# Fitting a minibinder to toxin YoeB

The starting design is a 94-residue helical minibinder that rests mainly its fourth and fifth helices against its target, toxin YoeB from the Microgenomates group.

Target sequence: MEILPLSEKVKNKIEKQGLRRKFDKQTKLLINNLKHPGLNIELLEPREYGIYSFRIDIKHRALFVFRPDKQAVEILAITLHYR

Starting design: GMTREEKIKLAKELLKEAIRLRKKFADYEVFKQYPSDSKVLKEEVAFVIDSGDDEALDDLLYFLDELLADEDDDKMDALDGLYQYLSKWVKENQ

On binder helix 4, D59, Y62 and F63 cover the target's H36, P37 and G38, while E66 pairs with target K25. Helix 5 presents the acidic D74, D77 and D80 to the target's basic R21, K22, R55 and R83. From helix 2, V30 leans on target I58.

All structures and changes in binding here come from computation, not from experiment. Each design mutates the best one so far, called the template, and its mutations carry forward only if it improves on that template.

## 1. D59T, D74T and D77Q

Q: Binder D59 touches target P37, D74 pairs with target R21 and K22, and D77 with target K22 and R55. Is replacing all three predicted to be better, worse or a tie?

A: Far worse. The binder no longer settles into a reliable pose. Losing acids that face a basic surface is a plausible cause, but no single mutation can be blamed.

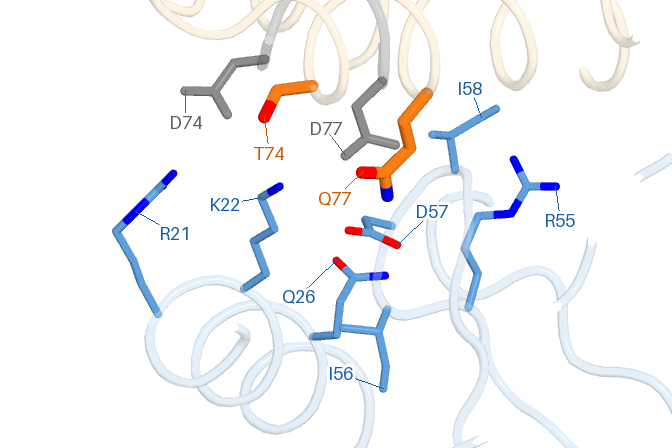
D77Q and D74T near target R21, K22, R55, D57 and I58, with old side chains gray, new ones orange and target residues blue. In every panel, a dashed line is a polar contact in that particular model; the discussion ignores those that don't recur across predictions.

## 2. D59Y

Q: On binder helix 4, D59 touches only target P37. Does D59Y at least match the template?

A: Yes, and it surpasses it in predicted binding, becoming the new template. Y59 lies against target H36 and P37 and hydrogen-bonds to target N33. Binder Y85 also reaches P37, although binder Y62 leaves target G38. The ring probably covers this patch more fully than a short acid can.

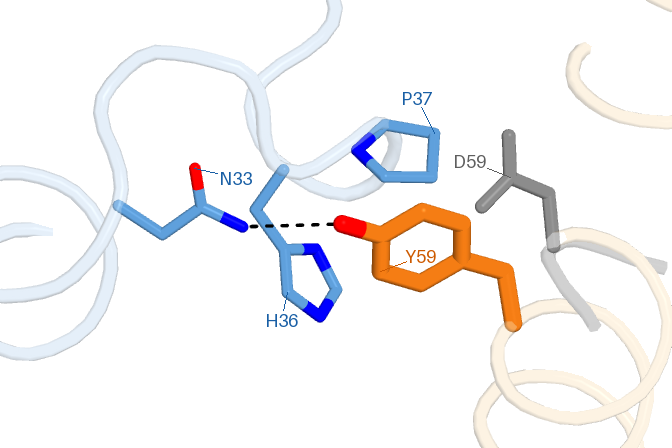
D59Y beside target N33, H36 and P37.

## 3. D74P

Q: D74, on binder helix 5, forms salt bridges with target R21 and K22. Is the binder worse after D74P?

A: Yes, it is predicted to bind far worse. P74 makes no lasting contact, and binder D77 loses its salt bridge to target R55, though binder D73 picks up target K22. Proline removes a charge and, lacking a backbone NH, may also disturb the helix.

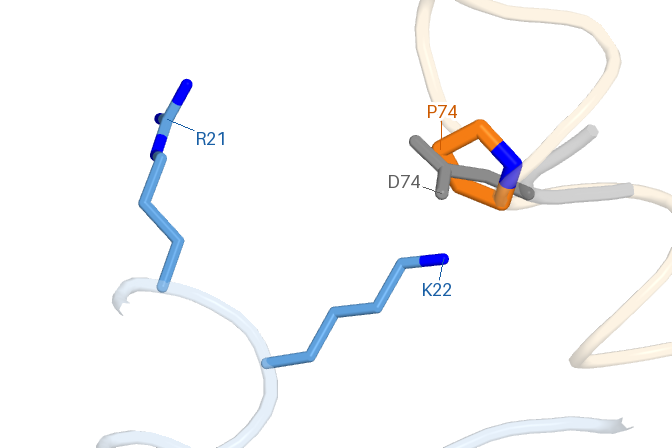
D74P beside target R21 and K22.

## 4. D77N

Q: D77, on binder helix 5, pairs with target K22 and R55, lies against target D57 and hydrogen-bonds to the backbone of target I58. How should we tag D77N: better, worse or tie?

A: Better, by prediction, and D77N joins the template. N77 gives up the salt bridges but hydrogen-bonds to target R55 and keeps the backbone bonds. Target K22 switches from binder D74 to D73. A neutral amide of similar size likely preserves the fit while easing repulsion from target D57.

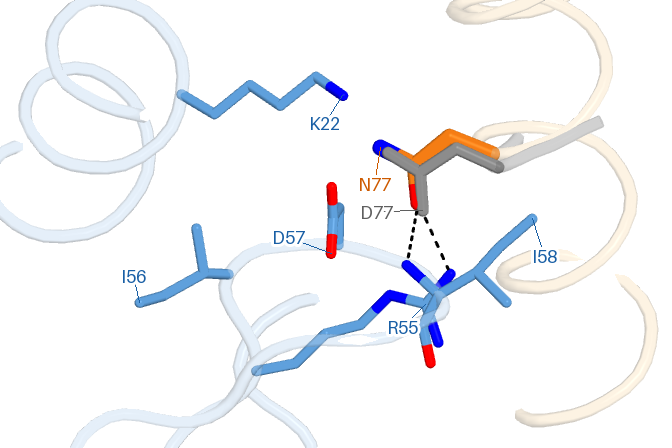
D77N among target K22, R55, D57 and I58.

## 5. D80F

Q: A turn further along, binder D80 pairs with target R55 and rests on target I58. Does D80F clear the bar set by the template?

A: No, its computed binding falls far short. F80 still touches I58, but the salt bridge goes, as do binder N77's hydrogen bonds to R55. A new bond from binder Q84 to that arginine apparently cannot replace this polar network.

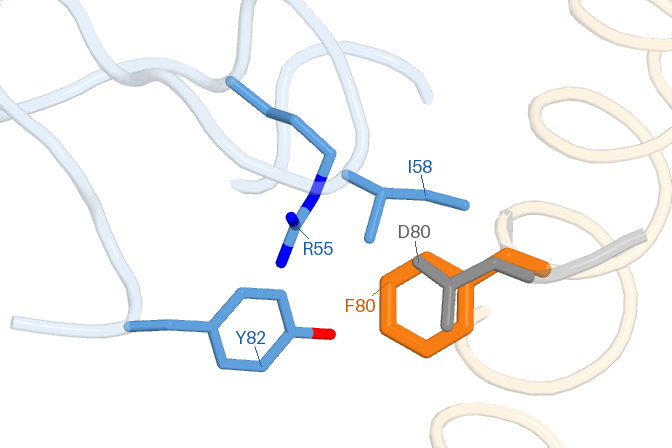
D80F near target R55, I58 and Y82.

## 6. N77E

Q: Binder N77 hydrogen-bonds to target R55 and I58, next to target D57. Does N77E weaken predicted binding?

A: Yes, greatly. E77 gains a salt bridge to R55 but loses the backbone hydrogen bond to it and puts negative charge back beside D57. Both acids trail asparagine here, which suggests that neutrality is worth more than the salt bridge.

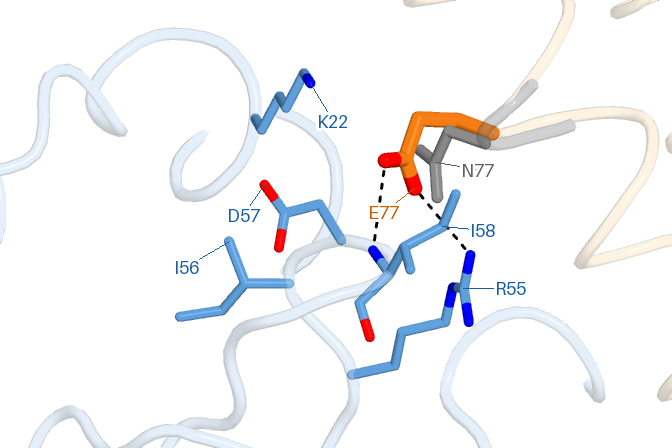
N77E among target K22, R55, D57 and I58.

## 7. F63T

Q: F63, on binder helix 4, lies over target P37 and G38. Is F63T better, worse or a tie?

A: Far worse in the prediction, with no dependable pose. Glycine has no side chain and leaves its backbone open to a flat ring. Threonine is probably too short to cover that surface.

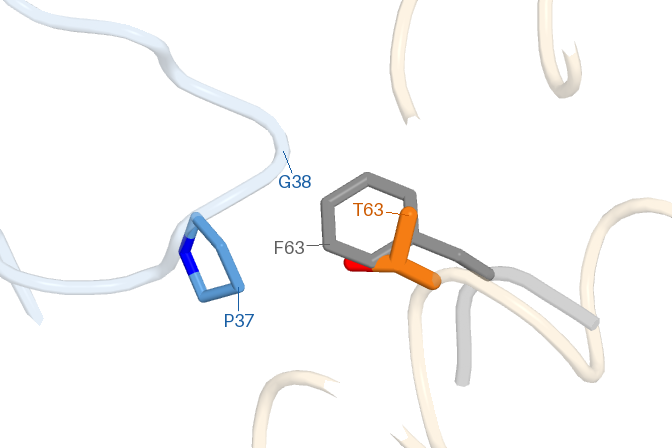
F63T beside target P37 and G38.

## 8. E44W, D74W and W89F

Q: Binder D74 now pairs with target R21, while E44 on helix 3 and W89 on helix 5 have no regular target partner. Does this triple mutant keep up with the template?

A: Yes, it roughly matches it in modelled binding, so the template stays. W74 spreads across target R21, K22 and K25. Binder E71 takes over the salt bridge to R21, and binder Y62 reaches target K25 and L29. These contacts bring no net gain in this combination.

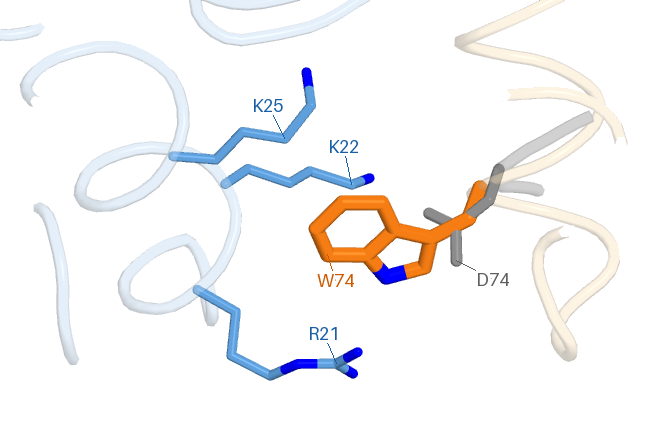
D74W beside target R21, K22 and K25.

## 9. F63V

Q: Binder F63 covers target P37 and G38. Is the design a poorer binder after F63V?

A: Yes, it is expected to be far poorer, and its placement becomes uncertain. Valine is hydrophobic yet fares like threonine, so the site seems to need the ring's size and shape.

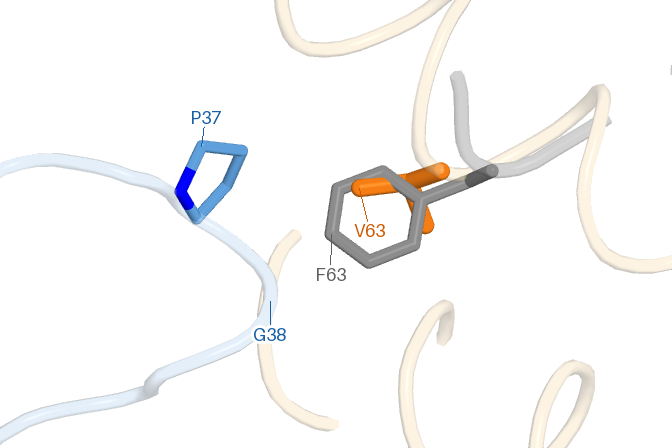
F63V beside target P37 and G38.

## 10. Y62N

Q: Y62, on binder helix 4, rests against target H36. Which label fits Y62N: better, worse or tie?

A: Worse, by a wide predicted margin, and no convincing complex emerges. Asparagine can form hydrogen bonds, but probably cannot replace a broad aromatic face against the histidine.

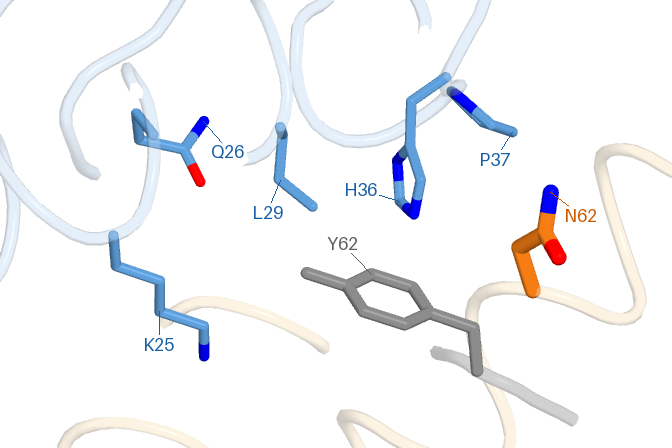
Y62N near target K25, L29, H36 and P37.

## 11. F63D, D74L and D80N

Q: Binder F63 sits on target P37 and G38, while binder D74 and D80 pair with target R21 and R55, respectively. Is a design that changes all three at least as good as the template?

A: No, it is predicted to fall far below it, without a trustworthy pose. Losing the ring could suffice, judging by designs 7 and 9, but the effects cannot be separated.

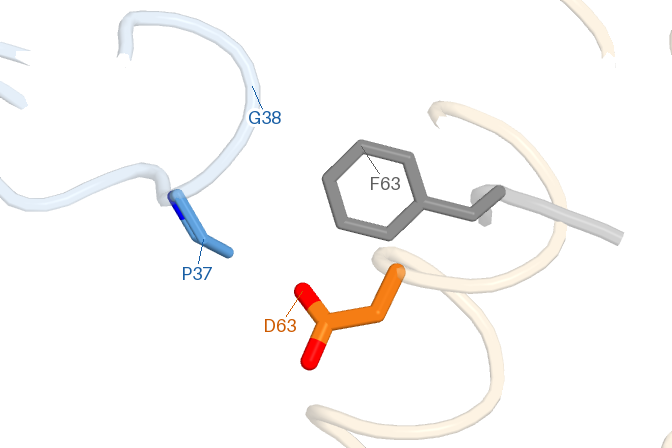
F63D near target P37 and G38, with the variant laid onto the earlier design's pose.

## 12. D74Q

Q: Binder D74 forms a salt bridge with target R21. Does D74Q leave the binder worse off?

A: Yes, computed binding is much weaker. Q74 finds no stable partner. Glutamine seems to offer neither aspartate's charge nor the broad packing surface of tryptophan.

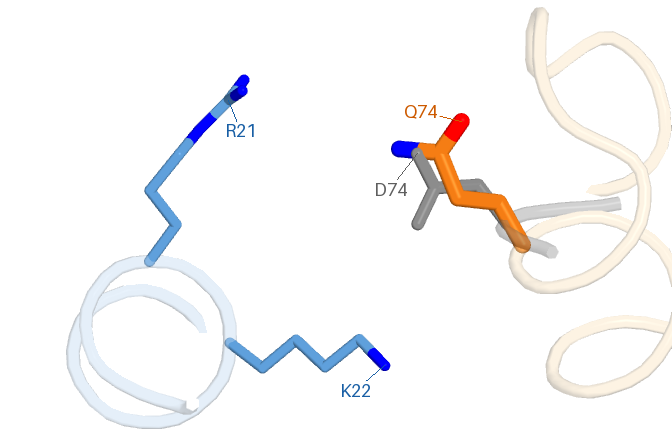
D74Q beside target R21 and K22.

## 13. Y59D

Q: Binder Y59 hydrogen-bonds to target N33 and lies against target H36 and P37. Is restoring aspartate better, worse or a tie?

A: Far worse, as modelled. D59 touches only P37, and binder Y85 loses its hold on that proline. The reversal supports the idea that tyrosine helps by covering more of this patch.

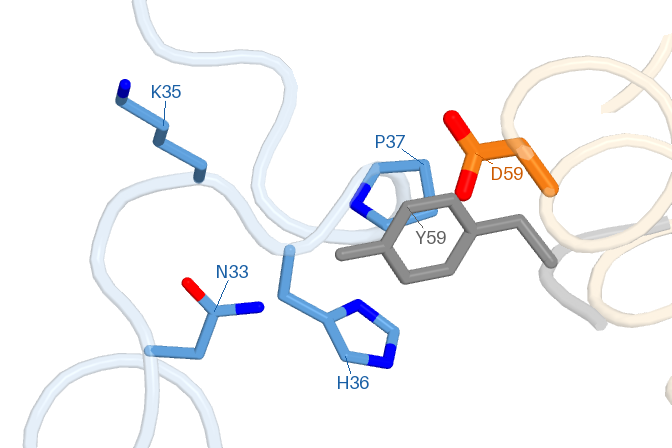
Y59D near target N33, K35, H36 and P37.

## 14. K39E

Q: K39, on binder helix 3, has no lasting contact with the target. Does K39E meet the template's standard?

A: Yes, predicted binding is about level, and the mutation is not kept. E39 has no target partner either, so the reversed charge is probably too distant to matter.

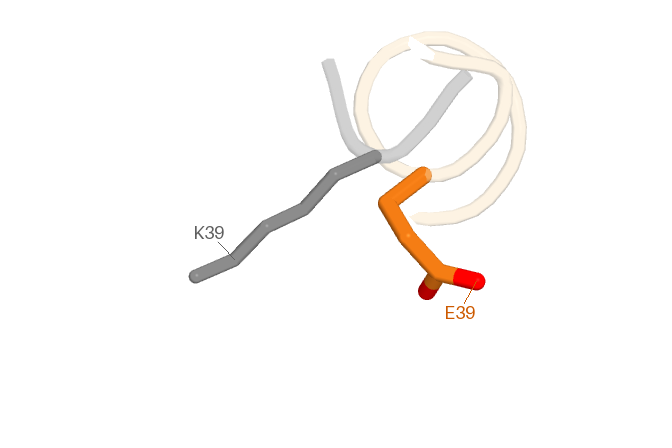
K39E, with no target residue near enough to draw.

## 15. T3S, D74W and W89F

Q: Binder D74 pairs with target R21, while T3, in a loop, and W89 make no steady contact. Is the binder worse with these three mutations?

A: No, it is predicted to bind better, and all three enter the template. W74 again lies across target R21, K22 and K25, plausibly on their long hydrocarbon stems. Binder E71 pairs with R21, and binder Y62 hydrogen-bonds to K25 and touches target L29. Design 8 makes the same contacts with E44W instead of T3S and only ties, so contacts alone do not explain the gain.

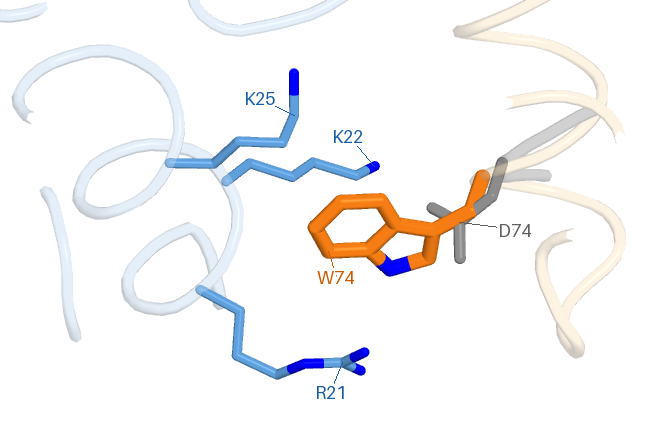
D74W beside target R21, K22 and K25.

## 16. Y34T

Q: Y34 sits in a binder loop, with no persistent target contact. Would you call Y34T better, worse or a tie?

A: The prediction is far worse. T34 has no partner either, so the contacts give no explanation. The tyrosine may support the loop's shape near target R83.

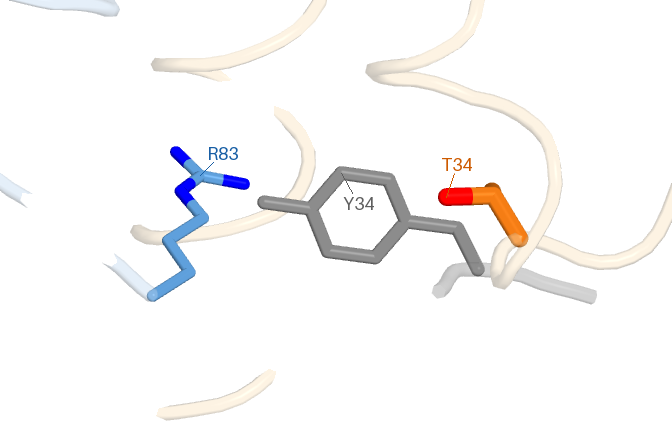
Y34T near target R83.

## 17. Q33M, Y59F and Y85R

Q: Binder Q33, on helix 2, grazes target R83. Binder Y59 engages target N33, H36 and P37, and binder Y85 also touches P37. Does mutating all three clear the template's bar?

A: No, predicted binding misses it by far, and the pose is unresolved. Y59F removes a hydrogen-bonding hydroxyl and Y85R swaps a ring for a positive charge, but any of the three could contribute.

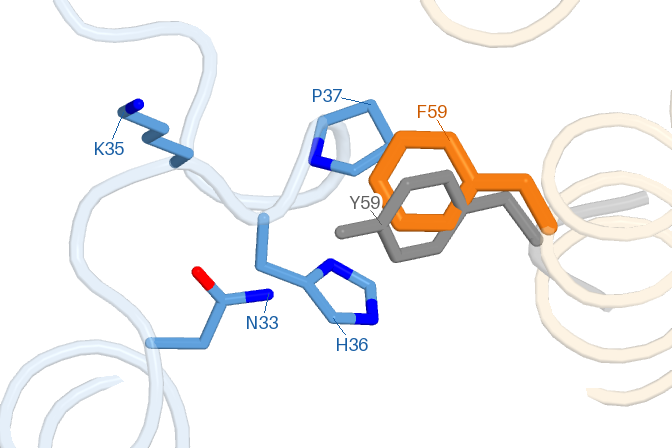
Y59F near target N33, H36 and P37, with the variant laid onto the earlier design's pose.

## 18. E44W

Q: E44, on binder helix 3, has no regular target partner. Does E44W alone make the binder worse?

A: No, it is expected to bind about the same, and the template is unchanged. Binder Q84 gains a hydrogen bond to target R55, but W44 stays off the interface, where its bulk presumably adds little.

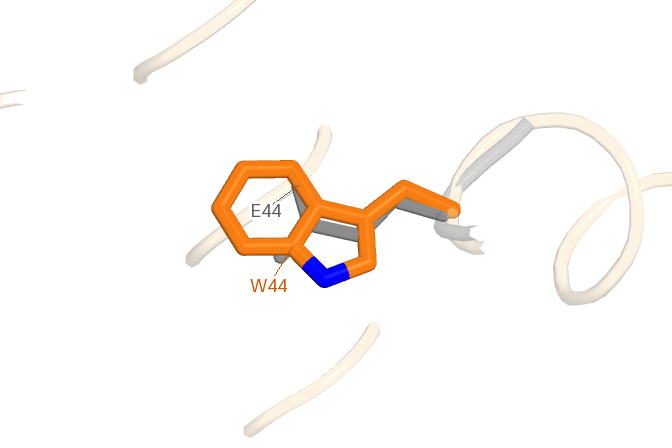
E44W, with no target residue near enough to draw.

## 19. L10K

Q: L10, on binder helix 1, does not engage the target. Is L10K better, worse or a tie?

A: Better in computed binding, and the mutation is kept. K10 does not engage the target either, so contacts cannot account for the gain. An effect on the binder's own fold or overall charge is possible.

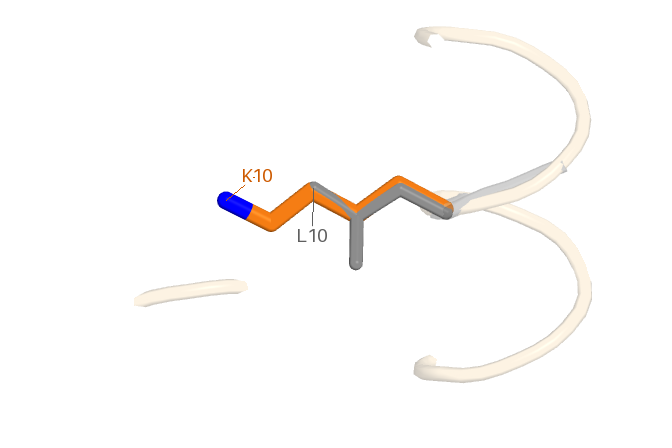
L10K, with no target residue near enough to draw.

## The resulting binder

Design 19 is the best overall and is predicted to bind far better than the start. It carries T3S, L10K, D59Y, D74W, D77N and W89F.

Final design: GMSREEKIKKAKELLKEAIRLRKKFADYEVFKQYPSDSKVLKEEVAFVIDSGDDEALDYLLYFLDELLADEDDWKMNALDGLYQYLSKFVKENQ

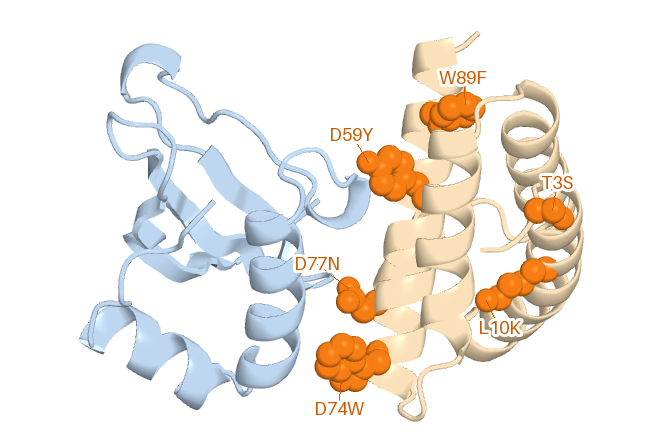
The final complex, with the target pale blue, the binder pale orange and side chains that differ from the start as orange spheres.

## What this target wants

The predictions favor aromatic rings at binder positions 59, 62 and 63, covering target H36, P37 and G38 with support from binder Y85. Tyrosines at 59 and 62 also hydrogen-bond to target N33 and K25, respectively.

Around target R55, D57 and I58, they favor a short neutral amide at binder position 77 and an acid at 80. Against target R21, K22 and K25, the best design places W74 among the binder acids E66, E71 and D73. Aspartate also serves at 74, and tryptophan is never tested alone. Binder Y34, which hydrogen-bonds to target R83 in the final model, is worth keeping, as is binder K10.

The predictions argue against small replacements for the binder's rings at 34, 59, 62 and 63, negative charge at 77, phenylalanine at 80, and proline or glutamine at 74.